# Interface edits in a minibinder against an Actinomycetes thioesterase

A loop tyrosine, met by two phenylalanines of the starting binder, marks this site on a thioesterase from Actinomycetes. The binder is a helical minibinder of 92 residues. All structures and binding effects described here come from computation, not measurement.

Target sequence: MDAMGMEVTQYGPDCTSITMPLEGNTQRIGILHGGASAALAETAGSLAAGAHAYSVGGPDAYVVGVELSISHLRAGTKGPITATTRAAHLGGSSTVHLVSITDGDERLIGTARISNRVLKRR

Starting design: SEAARQEMERQIREFATEASKLFLVTKALAAAKGKPPDTDGYREMVGKFQETFQIAIKKVKEGTATPEEIARILQEARVEIRALFDKAMAEL

This is the structural model for those sequences.
Amino acid sequence: MDAMGMEVTQYGPDCTSITMPLEGNTQRIGILHGGASAALAETAGSLAAGAHAYSVGGPDAYVVGVELSISHLRAGTKGPITATTRAAHLGGSSTVHLVSITDGDERLIGTARISNRVLKRR
Amino acid sequence: SEAARQEMERQIREFATEASKLFLVTKALAAAKGKPPDTDGYREMVGKFQETFQIAIKKVKEGTATPEEIARILQEARVEIRALFDKAMAEL
Repeated sequence: MDAMGMEVTQYGPDCTSITMPLEGNTQRIGILHGGASAALAETAGSLAAGAHAYSVGGPDAYVVGVELSISHLRAGTKGPITATTRAAHLGGSSTVHLVSITDGDERLIGTARISNRVLKRR
Repeated sequence: SEAARQEMERQIREFATEASKLFLVTKALAAAKGKPPDTDGYREMVGKFQETFQIAIKKVKEGTATPEEIARILQEARVEIRALFDKAMAEL
């Protein structure tokens, strides 16, 4: 079903954590694919922003991604890979989350900044 | 009990994991078609997930739930979320 094998391990407006295995997410010879790392970070940020949106606007509130900036700091060679968010801004109309991406030895292999817009369905 | 609490938390994390995969699929398909993922089905799906997740977490924190009650709440939401996912796919 999901080739990335993601698992949500924590969910909240400030801190949301998602893991995935290294297997199935490599580009070459056991090295983590940068696109998989970016998708993991974006998913974590979107879930965290969504948790915030619900808390300020209820079930009609949702988020759309505005910007993702990611820096790849080291090759990912040992799983599981974890993306963990911290809120930099939780506003009525926007959020910004910082995301740390770590490998199976808890080494920082990437960092991201993700902004979202908070919207209402009606 | 602690065992019951841990089981309920496991169920809730599993539910959140399943939902995030559907969100990712929807966003990936929208991107492939050059569209924003912001359809009625997608918005409703996210809303139902968030509502259900918050209800379940609240019940666990207040000590008012059993694993069987949490399982029922989450399963009912899964049915609705799948229908909303299908709606989102049709809209893209």

Helix 1 of the binder runs along target residues Met6 to Thr9 and reaches Ser46 and Leu47 on a target helix. Helix 2 covers the loop tyrosine, Tyr11, along with target Leu47, Gly50, Tyr54, Tyr62 and Arg121. Each variant is made from the best design so far and compared with it, and all edits are in the binder.

## Helix 2 at target Tyr11 and Tyr54

With Phe53Met, the modelled complex seems much more tightly bound. This helix 2 position rests against target Tyr11 before and after the edit, and binder Lys21 gains a contact with target Met6. A flexible methionine may fit the tyrosine ring more comfortably than a rigid phenyl group does. The edit is carried forward.

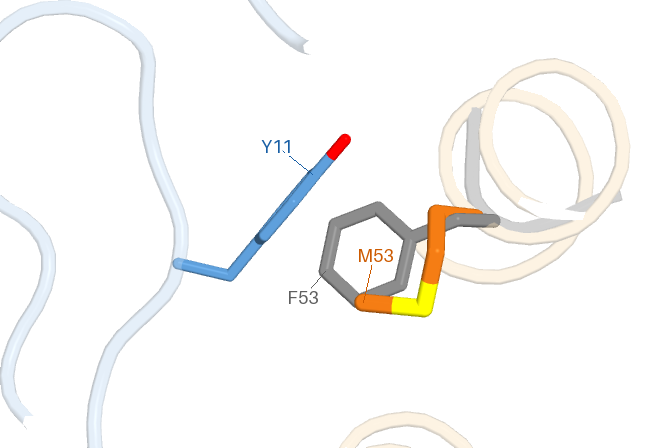
Phe53Met beside target Tyr11, with the old side chain in gray, the new one in orange and the target in blue. Dashes in these pictures mark polar contacts in a single prediction; the description keeps to bonds found in a majority of the models.

In the prediction, Ile57Val appears to compromise binding. Ile57, a turn further along helix 2, only grazes target Tyr11, and the shorter valine makes no lasting target contact. The contact between binder Lys21 and target Met6 also disappears. Reach toward Tyr11 may matter here, and isoleucine stays.

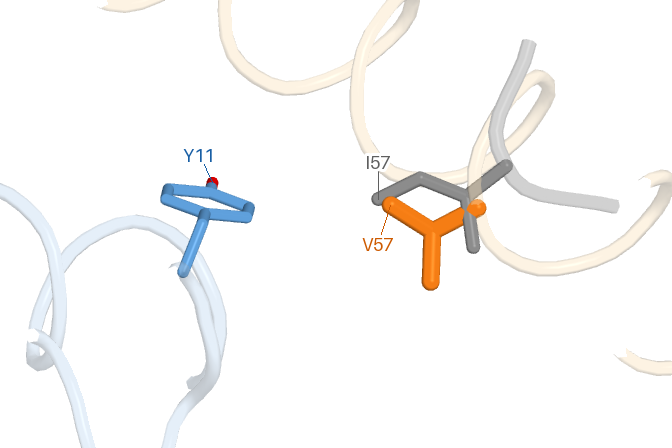
Ile57Val and target Tyr11.

Next to the best design so far, the Gln54His variant is predicted to bind the target better. Both side chains lie against target Tyr54 from helix 2, so the partner is unchanged. The flat, polar imidazole plausibly suits the tyrosine ring better than a flexible amide. His54 is carried forward.

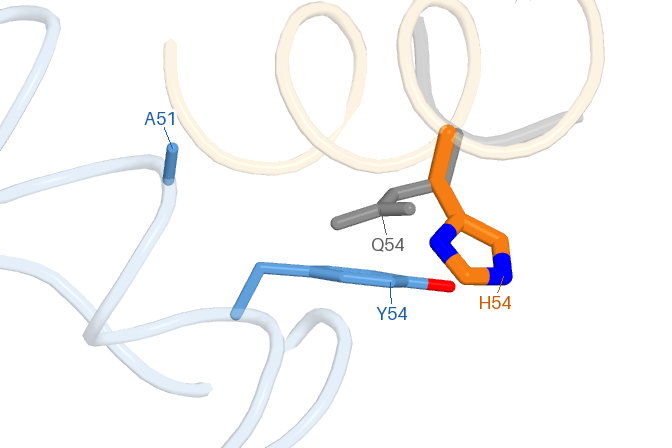
Gln54His with target Ala51 and Tyr54.

## Helix 1 and the contact with target Tyr54

The computed effect of Ser20Trp on binding is strongly negative. Ser20, on helix 1, sits just within reach of target Met6, Val8, Thr43 and Leu47, a largely nonpolar patch. Tryptophan engages Thr43 and Leu47, but binder Phe23 loses its own contact with Leu47. The indole is probably too bulky for the space, and the edit is dropped.

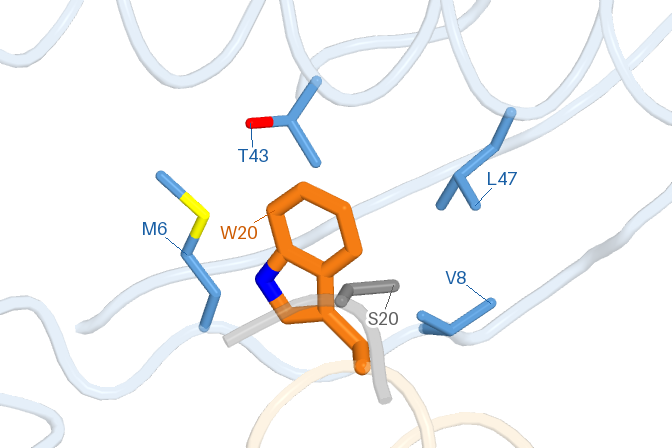
Ser20Trp among target Met6, Val8, Thr43 and Leu47.

With Leu22Tyr and His54Met together, the modelled complex seems more loosely bound. Position 22, on helix 1, has no persistent target contact with either residue, while methionine keeps the contact histidine makes with target Tyr54. Loss of the ring is a possible cause, but the effects of the two edits cannot be separated. Neither is kept.

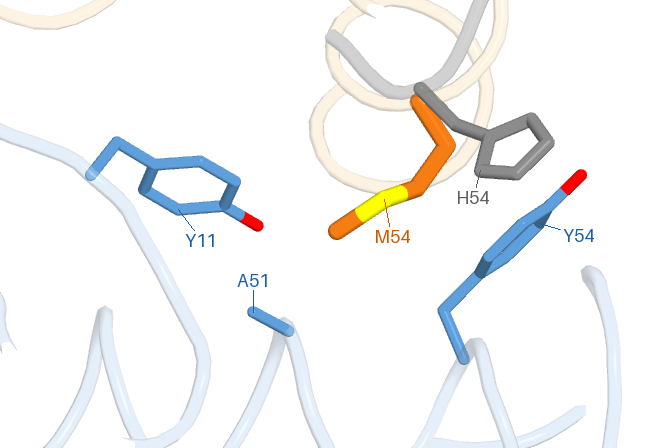
His54Met with target Tyr11, Ala51 and Tyr54.

By calculation, Arg13Lys appears to be neutral. Both helix 1 side chains lean on Thr9 in the target strand. Each offers a long aliphatic stem and a positive tip, which probably makes them interchangeable here. Arg13 stays.

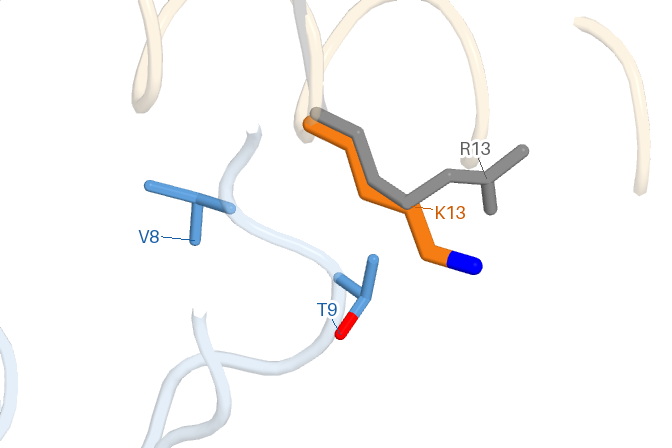
Arg13Lys beside target Val8 and Thr9.

## Around target Tyr11 and Leu47

Compared with the best design so far, the Phe49Ile variant is expected to bind far worse. Phe49 on helix 2 bridges target Tyr11 and Leu47, whereas isoleucine holds on to neither. Hydrophobic character alone seems insufficient without the reach and broad face of the ring. The edit is discarded.

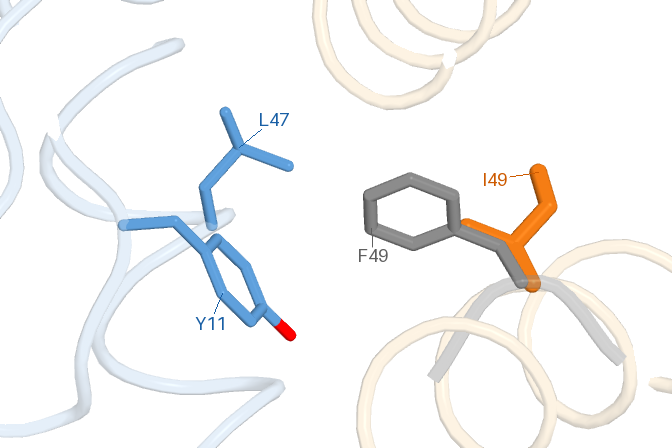
Phe49Ile with target Tyr11 and Leu47.

The predicted effect of Phe49Val on binding is also strongly negative. Valine, smaller still, likewise gives up the contacts with target Tyr11 and Leu47. Both replacements are branched at the beta carbon and favor helices only modestly, but the lost packing is the more direct explanation. Phe49 is retained.

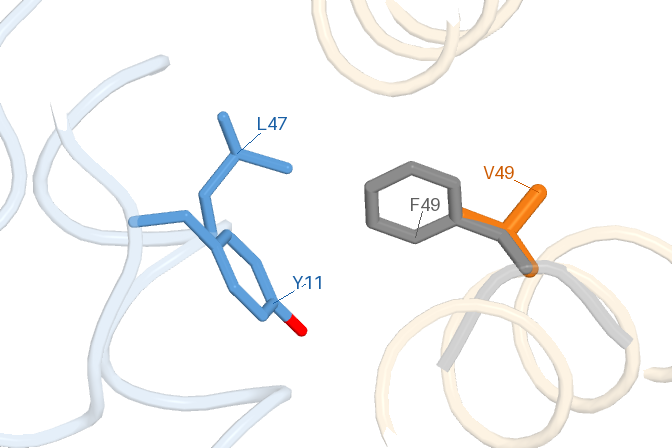
Phe49Val with target Tyr11 and Leu47.

With Ile57Trp, the computed complex seems more loosely bound. The light touch of isoleucine on target Tyr11 is lost, and tryptophan finds no stable partner despite its size. A smaller and a larger hydrophobic residue thus fare alike, suggesting that placement counts for more than volume at this position. Isoleucine again stays.

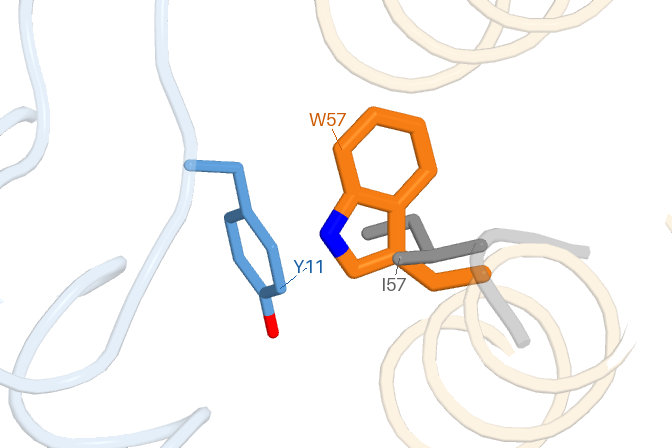
Ile57Trp and target Tyr11.

## Helix 3 and the patch at target Tyr62 and Arg121

In the model, Arg82Met appears to leave binding about the same. The position lies on helix 3, and neither residue is in regular contact with the target, so removing the charge presumably changes little at the interface. The edit is not adopted.

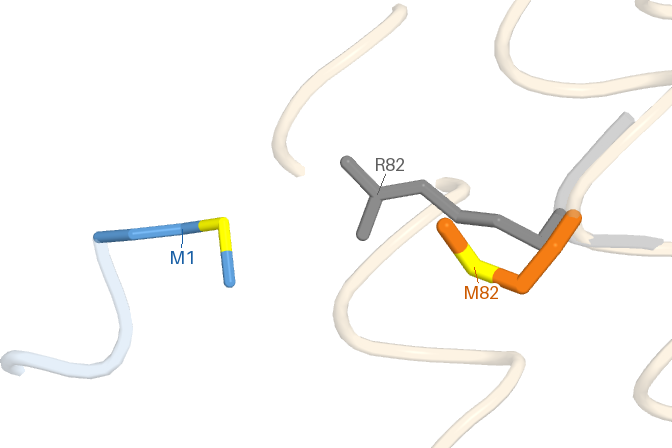
Arg82Met shown with target Met1.

Next to the best design so far, the Arg43Leu variant is predicted to bind better. Both helix 2 residues sit against target Tyr62 and Arg121. Leucine preserves this packing while removing a positive charge from beside the target arginine, which probably relieves repulsion. Its nonpolar surface also suits the tyrosine ring and the arginine stem. Leu43 is carried forward with Met53 and His54.

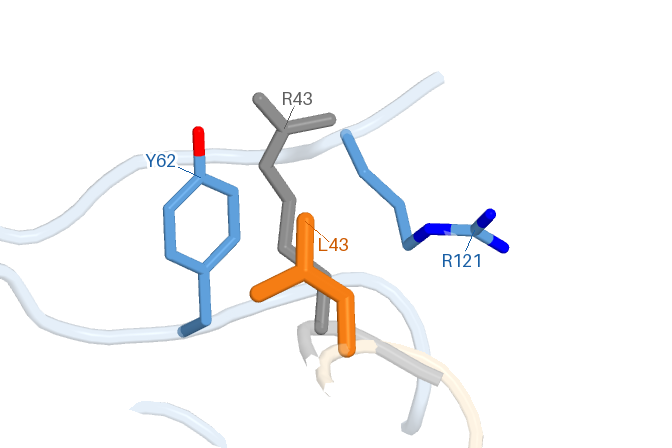
Arg43Leu against target Tyr62 and Arg121.

## Around target Gly50 and Tyr54

The computed effect of Val25Ala with Gln50Pro is neutral. On helix 1, alanine gives up the contact of Val25 with target Met1. On helix 2, Gln50 lies over target Gly50 and Tyr54 and hydrogen bonds to the backbone of target Ala61, whereas proline keeps only Tyr54. Binder Glu51 gains a contact with target Pro59. The contacts do not readily explain why these losses, and a proline in a helix, are tolerated. Neither edit is kept.

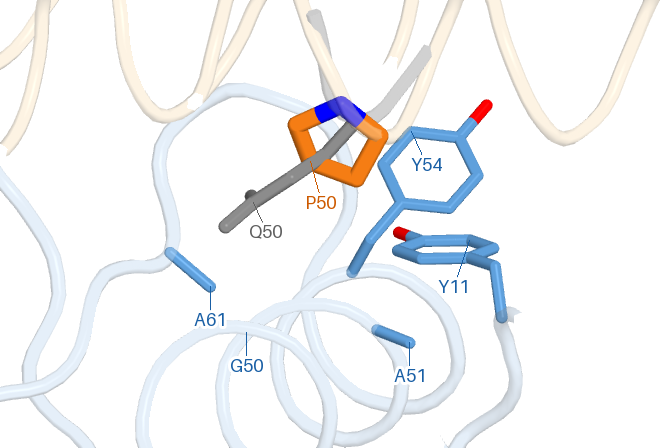
Gln50Pro with target Tyr11, Gly50, Ala51, Tyr54 and Ala61.

With Gln50Arg, the modelled complex seems about as tightly bound. Arginine still covers target Gly50 and Tyr54 but lacks the hydrogen bond to Ala61. Elsewhere, binder Lys21 picks up target Met6 and binder Lys27 hydrogen bonds to target Ser46, while binder Ile57 loses target Tyr11. These shifts may offset one another, and Gln50 stays.

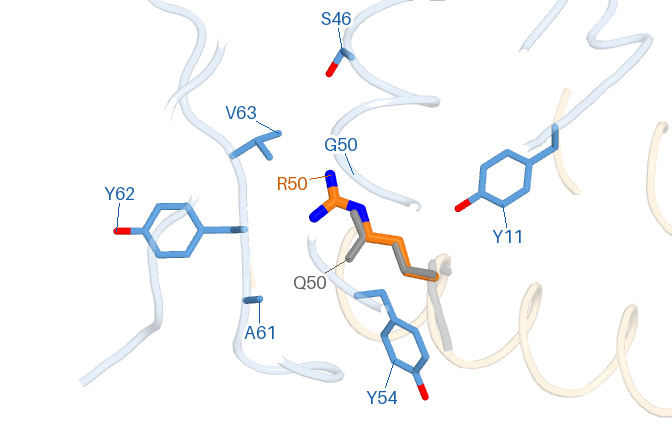
Gln50Arg among target residues including Ser46, Gly50, Tyr54 and Ala61.

In the prediction, His54Tyr appears to be neutral. The new binder tyrosine meets target Tyr54 as histidine does, although binder Ile57 comes away from target Tyr11. The result fits the idea that a flat ring suits this position, with no net benefit from a larger one. His54 is retained.

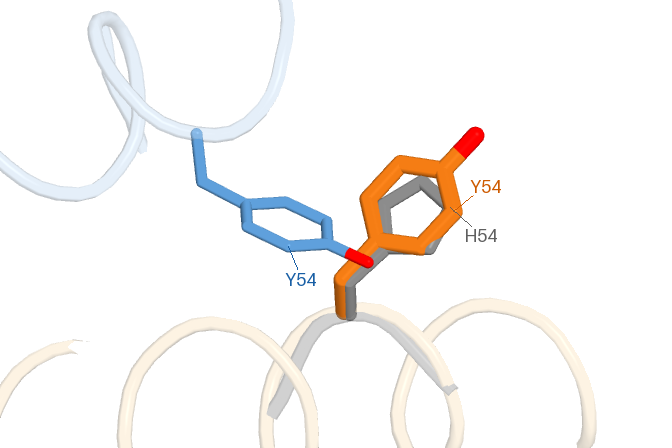
His54Tyr in the binder beside Tyr54 of the target.

## Both helices along the target strand and helix

Against the best design so far, the variant with Thr17Val and Leu43Glu is predicted to bind far worse. It cannot be placed reliably on the target, so its contacts are unknown. Beforehand, Thr17 on helix 1 touches target Glu7 and hydrogen bonds to the backbone of target Val8, and Leu43 rests on target Tyr62 and Arg121. Valine lacks the threonine hydroxyl, and glutamate puts a charge in place of nonpolar packing, though it could in principle pair with Arg121. Either edit or both may be responsible, and both are dropped.

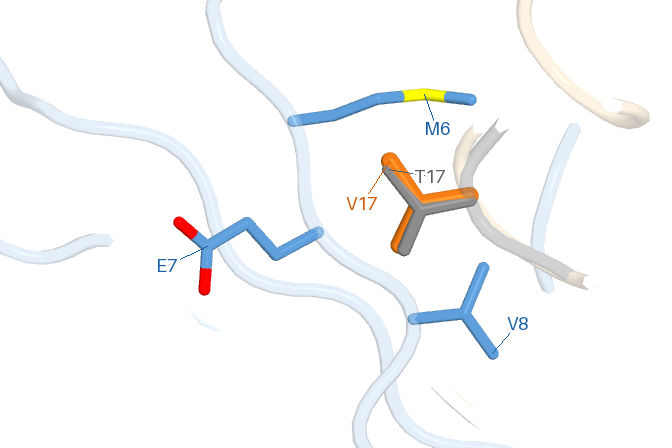
Thr17Val, laid onto the earlier design's pose, with target Met6, Glu7 and Val8.

The expected effect of Ser20Leu with Ile57Gln on binding is positive. Where serine only brushes the target, leucine settles against target Met6, Val8, Ile18 and Thr43. Gln57 trades packing against target Tyr11 for a hydrogen bond to its backbone. Binder Leu24 loses target Met6, and binder Phe49 loses target Leu47. Leucine seems to fill a hollow that tryptophan fits poorly, but the gain could come from either edit or both. The pair is carried forward.

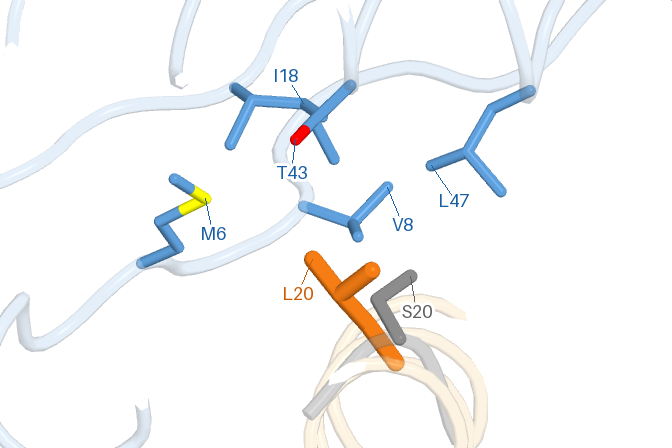
Ser20Leu among target Met6, Val8, Ile18, Thr43 and Leu47.

With Leu20Tyr and Gln50Phe, the modelled complex seems much more loosely bound. Tyr20 leaves target Met6, Val8 and Ile18 and lies against Thr43 and Leu47, as tryptophan does. Phe50 loses the hydrogen bond to target Ala61 and spreads over target Tyr11, Leu47, Gly50, Ala51 and Tyr54. Binder Phe49 shifts from Tyr11 to Leu47, while binder Gln57 gains packing against Tyr11. A poorly fitting ring at position 20 and crowding of Phe49 are both plausible causes, and neither edit is kept.

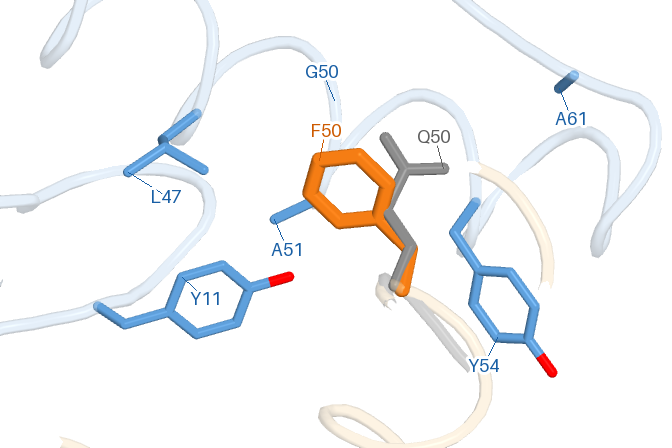
Gln50Phe with target Tyr11, Leu47, Gly50, Ala51, Tyr54 and Ala61.

## Polar side chains of helix 2

By calculation, Glu44Asp with Glu51Ser appears to be neutral. Aspartate keeps the salt bridge to target Arg121 without the packing of the longer glutamate, and serine still touches target Tyr54 as Glu51 does. Binder Gln50 loses its hydrogen bond to target Ala61. The preserved charge pair may be sufficient at this spot. Both glutamates stay.

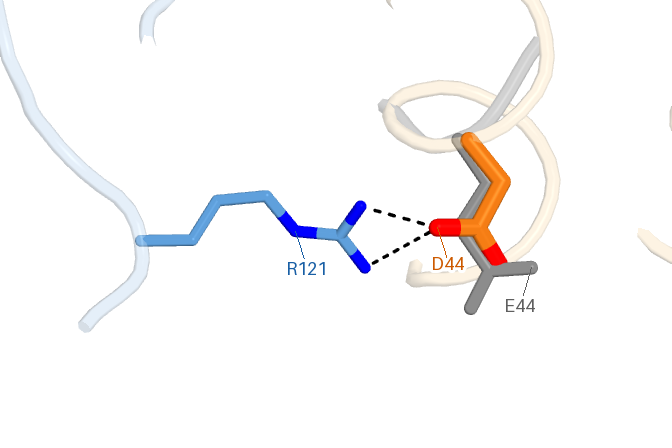
Glu44Asp and target Arg121.

Next to the best design so far, the Gln50Ala variant is predicted to bind about equally well. Alanine remains in touch with target Tyr54 but loses Gly50 and the hydrogen bond to Ala61. Together with the proline and arginine variants, this suggests that the glutamine's hydrogen bond adds little, perhaps because it only replaces a bond to water. The edit is not adopted.

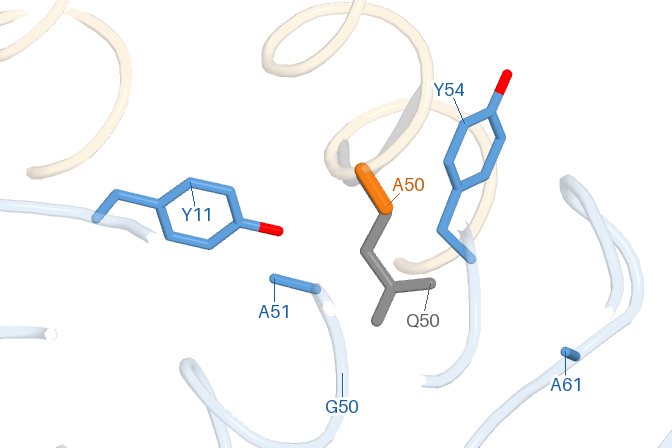
Gln50Ala with target Tyr11, Gly50, Ala51, Tyr54 and Ala61.

## The whole interface

The best design overall carries Ser20Leu, Arg43Leu, Phe53Met, Gln54His and Ile57Gln. It is predicted to bind far better than the starting design, and its interface is modelled with confidence.

Final design: SEAARQEMERQIREFATEALKLFLVTKALAAAKGKPPDTDGYLEMVGKFQETMHIAQKKVKEGTATPEEIARILQEARVEIRALFDKAMAEL

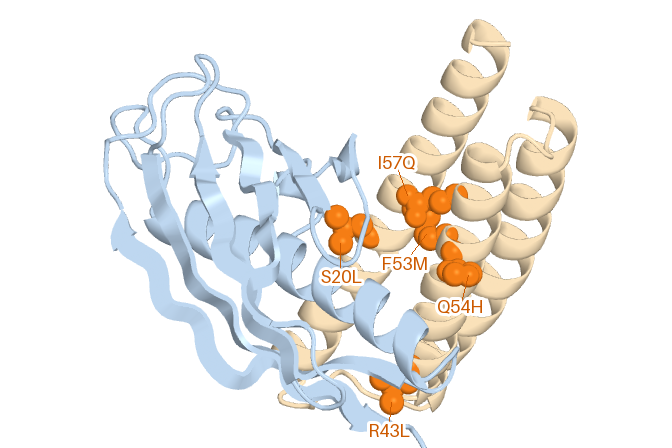
The final complex, with the target in pale blue, the binder in pale orange and the side chains that differ from the start as orange spheres.

The predictions favor a binder that fits closely around target Tyr11, with phenylalanine at binder position 49 and a flexible methionine at 53. They also favor a ring, histidine or tyrosine, at binder position 54 against target Tyr54, and an uncharged leucine at 43 against target Tyr62 and Arg121. Leucine at 20, reaching target Met6, Val8, Ile18 and Thr43, and glutamine at 57, bonded to the Tyr11 backbone, are supported as a pair. Binder Thr17 is worth retaining for its hydrogen bond to the target strand, although it is never edited alone.

The predictions leave latitude for lysine at binder position 13, methionine at 82, alanine or arginine at 50, and shorter polar residues at 44 and 51. They disfavor isoleucine or valine at 49, valine or tryptophan at 57, and the combination of Val17 with Glu43. They also argue against large rings at position 20, directly for tryptophan and less certainly for tyrosine, which appears only alongside Phe50.